A nanobody against a leucine-rich repeat protein of Emiliania huxleyi

The binder covered a glutamate-rich stretch near the N terminus of this leucine-rich repeat domain-containing protein, together with the loops that follow, where prolines, glycines and tyrosines lie among further acidic residues.

Target: MERWEGGEEEEEEGEEEGEEEEGPAYPIDEGGHALVPNGVIALEGGAFYECSTLTSITLPDSLTAIGDEAFNGCDYLTAVTLPDSLASISERAFGGCSALTSLTLPDSLTSGGGCRL

Starting nanobody: DVQLVESGGGLVQAGGSLRLSCAASGFTFGNYVDYWGRQAPGKGREWVSGIYSLTDTPAYASSVKGRFTISRDNAKNTLYLQMNNLKPEDTALYYCVKVVLRSDFSPYGRRGKHYWGQGTQVTVSS

Structure prediction before any mutation:
Amino acid sequence: MERWEGGEEEEEEGEEEGEEEEGPAYPIDEGGHALVPNGVIALEGGAFYECSTLTSITLPDSLTAIGDEAFNGCDYLTAVTLPDSLASISERAFGGCSALTSLTLPDSLTSGGGCRL
Amino acid sequence: DVQLVESGGGLVQAGGSLRLSCAASGFTFGNYVDYWGRQAPGKGREWVSGIYSLTDTPAYASSVKGRFTISRDNAKNTLYLQMNNLKPEDTALYYCVKVVLRSDFSPYGRRGKHYWGQGTQVTVSS
């Protein structure tokens, strides 16, 4: 995925003093758990893309959507409890979750067109 | 620069209560997520509770739900953790983290700047 031309694109990143840690909005703790607080309405596409350290997640009751590839490649994610508020899941949200043994869909999804895992 | 200072830890008997504070200095504008985490002796760090800047509705780890309450006072720029019915397994270094969310998108989800406090010790004796 190489980008555009131009030899000076590097200056546009602007990360001159990188003392501040940058990372995901919902960081994964050392036990492999992420906590998404209430008030979050949607997990964006790729929210936990290829997060190989993720083993479990707490999803908030406010969550209505899980975006494309949100958990794609989370090889060690074993279980997820989907909240009853969930109205949509992208088809590839859990693609490559090889450790996920079960996923119980909430009733709101089965009436809304379904998830195709 | 944002700095976080925790206080309120101490020694308490099982069944007791403590209230932790996390005072932030340096301004933070925009959306952020505040977390309380803890690290028990010999264990890795784990999240205890989180709260999103736009709501007062928090999330909790299952081990503390019903016993701990996260809140914040925006006028004082201070995050709180009320801990009730404390148990010996709650013994840990408790720290706060503020994640200041970026407005732009990334192919790897939403990102932010992470700021960490130094922690305050809570010891629960039986």

All structures, and all gains or losses in binding, were computed rather than measured. Numbering is sequential along each chain, not by an antibody scheme. Each round mutated the parent sequence, the best design up to that point.

1. The T57S/H114N variant's affinity was estimated to be far below the parent sequence's, and it could not be placed reliably. In CDR2, T57 had rested on target N38. In CDR3, H114 had lain against target G23 and P27 and hydrogen-bonded to the E21 and P24 backbones. Asparagine may have been too small to replace that ring.

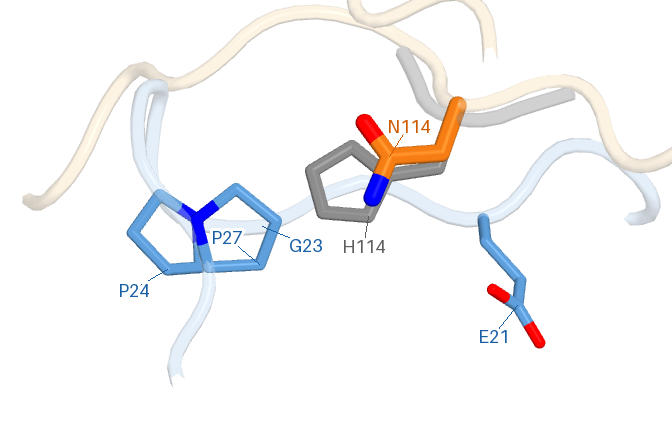
H114N overlaid on the parent pose by target E21, G23, P24 and P27, with the old side chain gray, the new orange and the target blue. The close-ups each come from a single predicted structure, whose polar contacts are dashed; the description keeps to bonds found in a majority of the models.

2. For predicted binding, T55V/F105I was detrimental, leaving the pose uncertain. Valine lacks the hydroxyl with which CDR2's T55 could bond to the target N38 backbone, and isoleucine replaced a CDR3 ring lying on target E44. Either might have mattered.

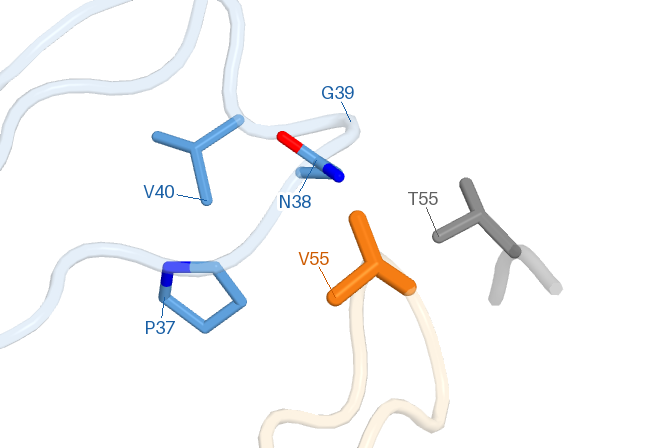
T55V beside target P37, N38, G39 and V40.

3. The modelled interface after I51M/H114A was much less stable, with no dependable pose. CDR2's I51 had only grazed target P37, so suspicion fell again on losing the H114 ring, which alanine cannot imitate.

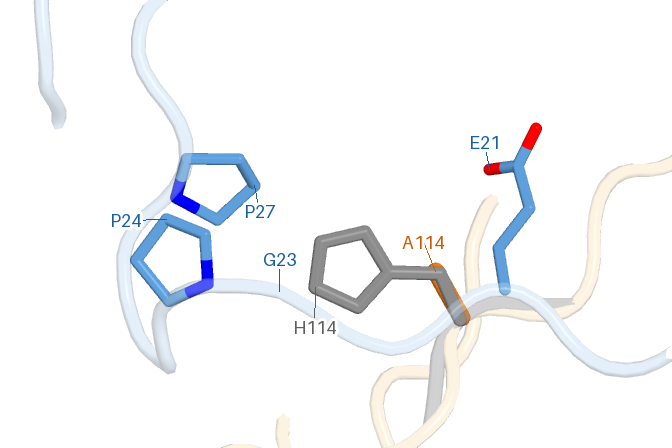
H114A overlaid on the parent pose near target E21, G23, P24 and P27.

4. With Y35Q/V99I, the target was expected to find the binder a looser partner, and no clear complex emerged. CDR1's Y35 had covered target P27 and bonded to the L35 backbone, while CDR3's V99 met target A25. Glutamine probably made a poor substitute for an aromatic face against proline.

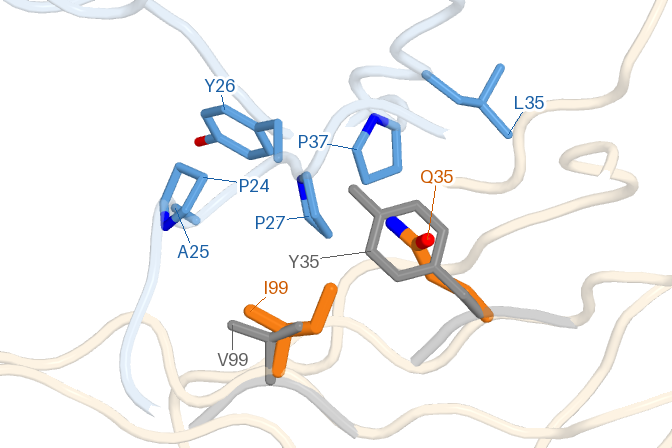
Y35Q/V99I overlaid on the parent pose around target A25, P27 and L35.

5. What G50D/I51P/P107E did was sharply reduce predicted binding, leaving the placement unresolved. The old residues had only brushed the target, G50 and I51 near P37, and P107 near G45 and G46. New carboxylates may have been repelled by the acidic surface, or proline may have distorted CDR2.

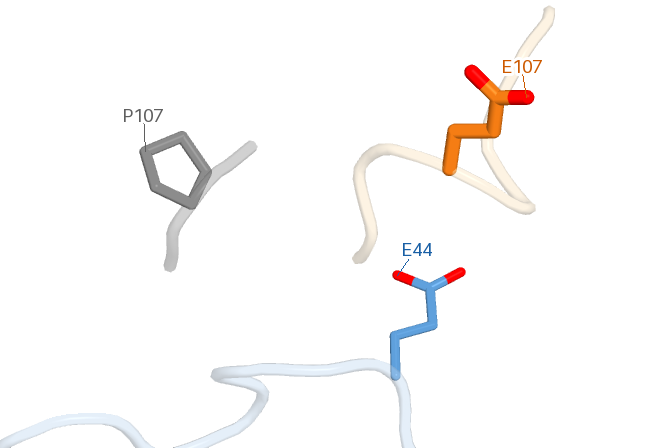
P107E overlaid on the parent pose near target E44.

6. The affinity of G50A/G112N was estimated to be lower than the parent's, without a trustworthy pose. G50 had made little contact, but CDR3's G112 had paired backbone to backbone with target G23, an approach that may leave little room for a side chain.

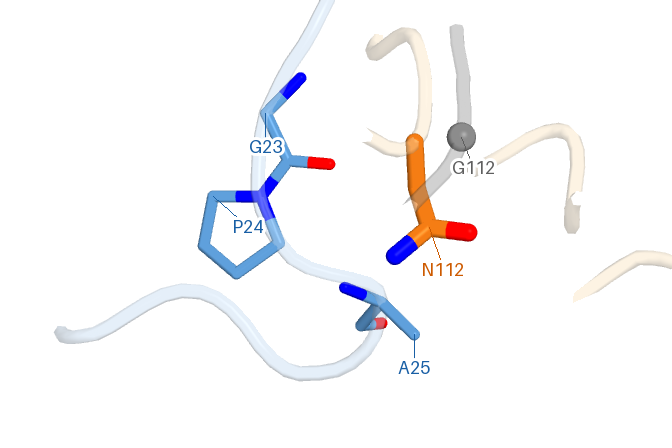
G112N overlaid on the parent pose beside target G23, P24 and A25.

7. As far as computed binding went, R102H/F105H/Y115N in CDR3 was harmful, and the geometry was undetermined. R102 had formed a salt bridge with target E22, which a mostly neutral histidine would struggle to keep. F105 also gave up its ring on target E44; Y115 had no persistent contact.

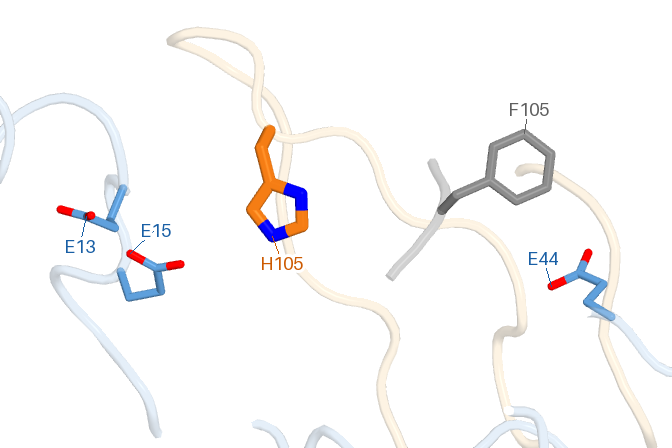
F105H overlaid on the parent pose near target E13, E15 and E44.

8. The interface after P58T/K113R/H114N was predicted to be less stable and could not be modelled convincingly. P58 had no regular contact, and arginine kept the charge that K113 had paired with target E20. That left H114 a likely culprit, although the drop was smaller than in round 1.

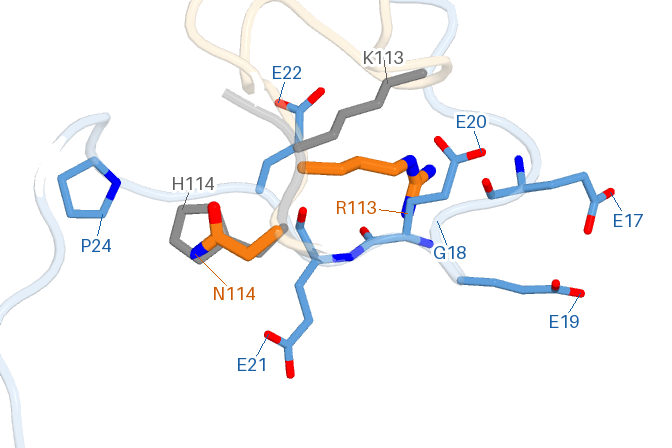
H114N/K113R overlaid on the parent pose along target E20, E21, E22 and P24.

9. G30D/V33I/P107S was expected to leave the binder an essentially unchanged partner. In CDR1, I33 kept valine's contact with target P37 and reached Y26, while position 30 stayed clear. S107 lost proline's glancing contacts, and neighbouring Y108 gained target G45 and a hydrogen bond to E69. These additions brought no evident benefit, and the starting sequence remained the parent.

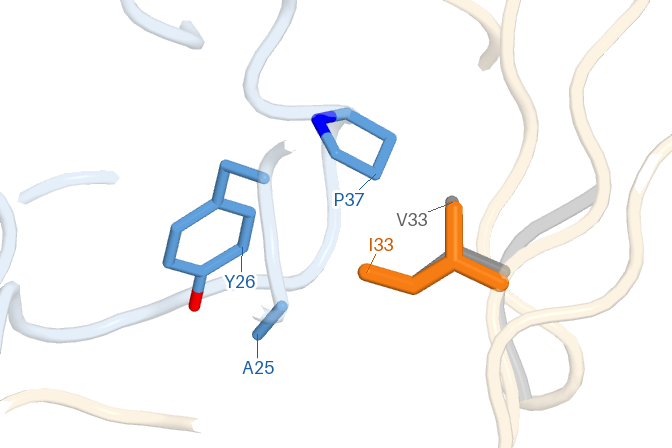
V33I beside target A25, Y26 and P37.

10. Y35W/I51T reduced predicted binding and gave no settled pose. Tryptophan may have been too bulky for tyrosine's place between target P27 and L35. I51 had hardly met the target, though a polar replacement could have disturbed the nanobody itself.

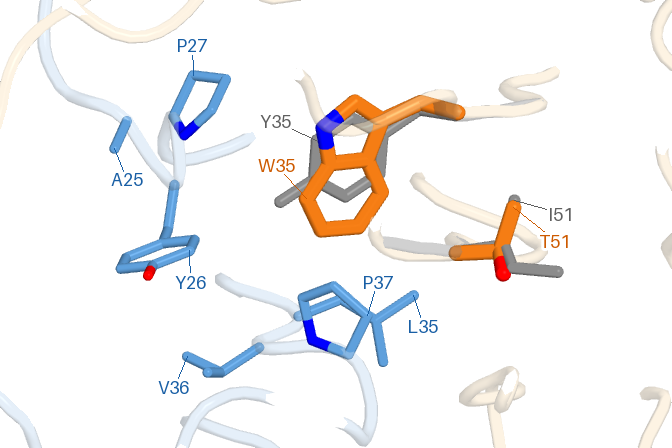
Y35W/I51T overlaid on the parent pose near target P27, L35 and P37.

11. The T57S/P107S variant's affinity was estimated to be higher, and it became the parent sequence. S57 still rested on target N38, and S107 made no lasting contact. Y108 gained target G45 and E69, and R111 paired with the G23 backbone, but T55 and R110 lost hydrogen bonds and W47 left target L35. Removing proline may have let CDR3 resettle, though P107S had brought no gain with its round 9 partners. The tolerance of S57 further implicated H114N in round 1.

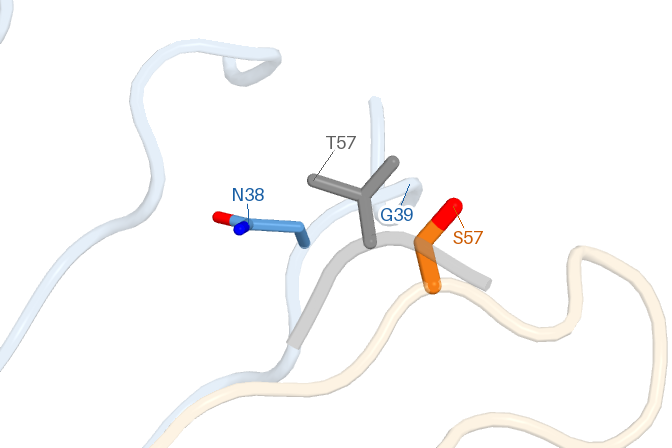
T57S beside target N38 and G39.

12. For predicted binding, T55F/K113R was severely detrimental, with no credible pose. In this parent, T55 lay against target G39, while K113 only skimmed E21 and E22. A phenyl ring crowding that glycine seemed likelier to blame than the conservative change to arginine.

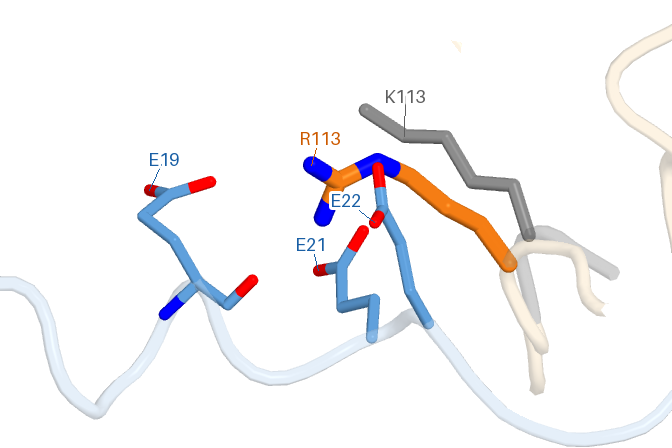
K113R overlaid on the parent pose near target E19, E21 and E22.

13. The computed interface after T55F/G112A was far less stable, and its arrangement unclear. Besides the same bulk near target G39, the variant added a methyl group where G112 met the target G23 backbone. Neither change was tested alone.

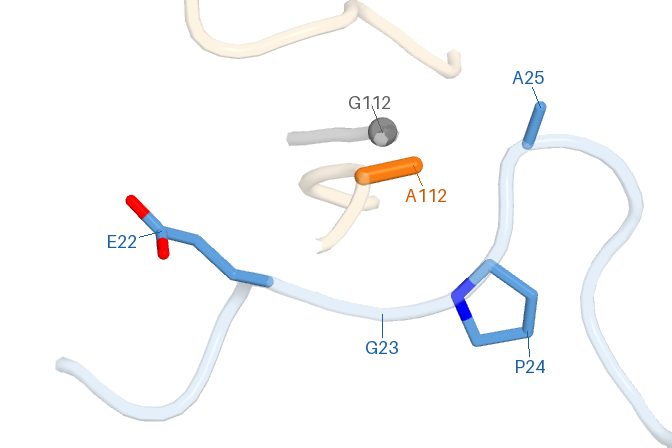
G112A overlaid on the parent pose beside target E22, G23, P24 and A25.

14. With V33Y/Y35F/R110K, the target was expected to find the binder a tighter partner, and all three were carried forward. Where valine had met only target P37, Y33 spanned Y26, P27 and P37. F35 kept P27 but gave up L35 and its hydrogen bond; position 110 remained marginal. The pose shifted: T55 regained its bond to target N38 and L101 reached Y26, while framework R45 left target E30 and binder E46 came unfavorably near it. Broader aromatic packing plausibly outweighed those costs, though no mutation was isolated.

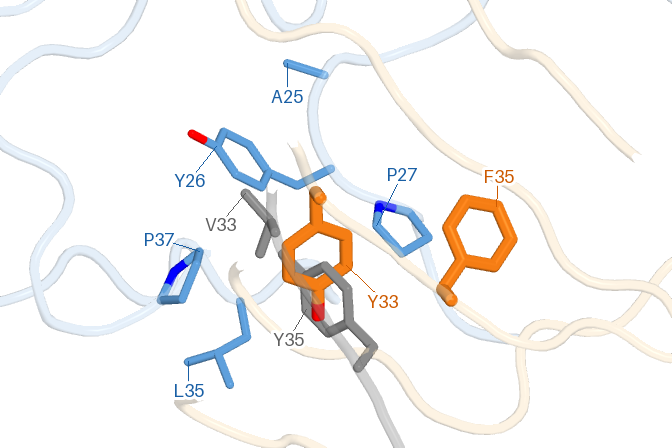
V33Y/Y35F among target Y26, P27, L35 and P37.

15. What Y52R/F105L did was greatly weaken predicted binding, leaving no reliable placement. CDR2's Y52 had covered target P37 and V40, a nonpolar patch ill suited to arginine. F105 had by now moved onto target A42, A65 and G67, with a backbone bond to D68, and leucine might have fitted differently there.

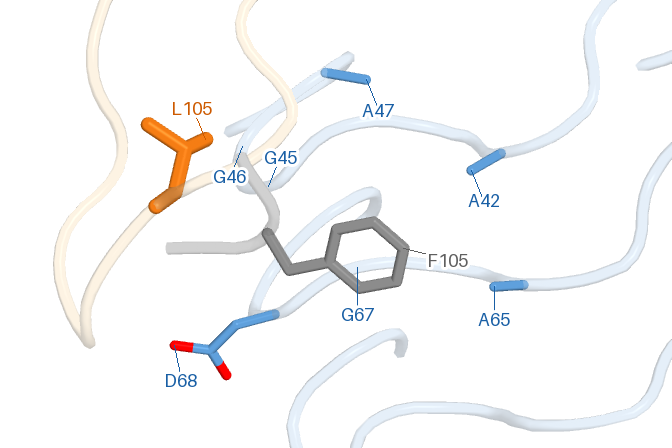
F105L overlaid on the parent pose near target A42, A65, G67 and D68.

16. The affinity of F105V/Y108S was estimated to exceed the parent's, and both mutations were kept. V105 retained target G67 and the backbone bond to D68 but released A42 and A65. S108 only brushed target E69, on which tyrosine had rested. Reduced contact does not explain the gain. Still, the ring at 105 appeared dispensable here, pointing to Y52R in round 15.

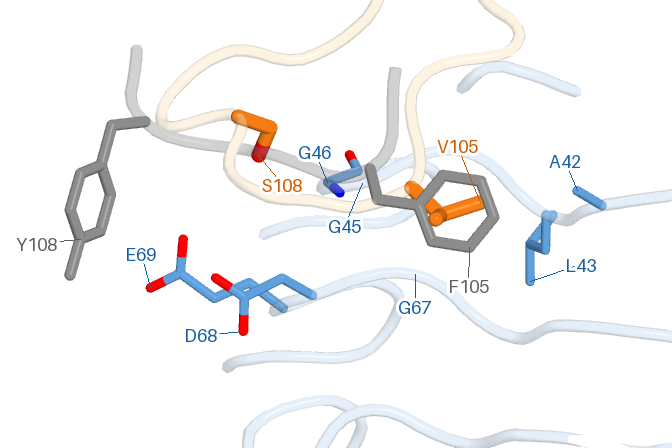
F105V/Y108S near target A42, G67, D68 and E69.

17. For modelled binding, L101Y/S107D in CDR3 was strongly detrimental, and no firm pose was found. L101 had nestled against target A25 and Y26, where tyrosine may not have fitted. S107 had lain at the edge of target D68, so aspartate risked charge repulsion.

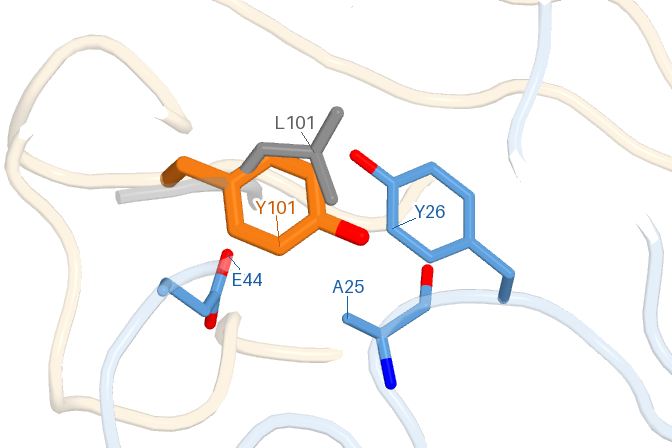
L101Y overlaid on the parent pose near target A25, Y26 and E44.

The best design came from round 16 and carried V33Y/Y35F/T57S/F105V/P107S/Y108S/R110K. It was predicted to bind far better than the start, with a confidently modelled interface.

Final nanobody: DVQLVESGGGLVQAGGSLRLSCAASGFTFGNYYDFWGRQAPGKGREWVSGIYSLTDSPAYASSVKGRFTISRDNAKNTLYLQMNNLKPEDTALYYCVKVVLRSDVSSSGKRGKHYWGQGTQVTVSS

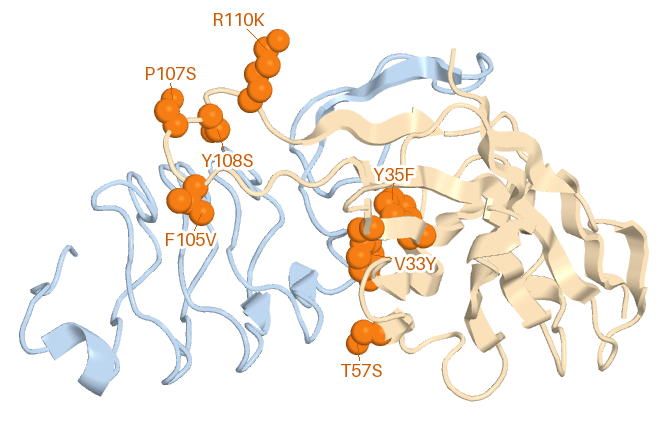
The final complex, with the target pale blue, the binder pale orange and side chains differing from the start as orange spheres.

The predictions favored a nonpolar, largely aromatic centre: binder Y33, F35, W47 and Y52 over target Y26, P27 and P37, with V99 and L101 against target A25. They favored a small polar residue at 55, reaching the target N38 backbone, and glycine at 112 and histidine at 114 along target E21 to P24. Basic residues suited the acidic rim, where binder R45 paired with target E2 and E21, R102 with E44, and K113 with E20. Modest side chains sufficed at 105, 107 and 108, with position 105 bonding through its backbone.

Since mutations always came in groups, the cautions are inferences. The predictions argued against replacing H114, enlarging 55, 101 or 112, putting glutamine or tryptophan at 35 or a charge at 52, and adding acid at 107, close to the target's own carboxylates.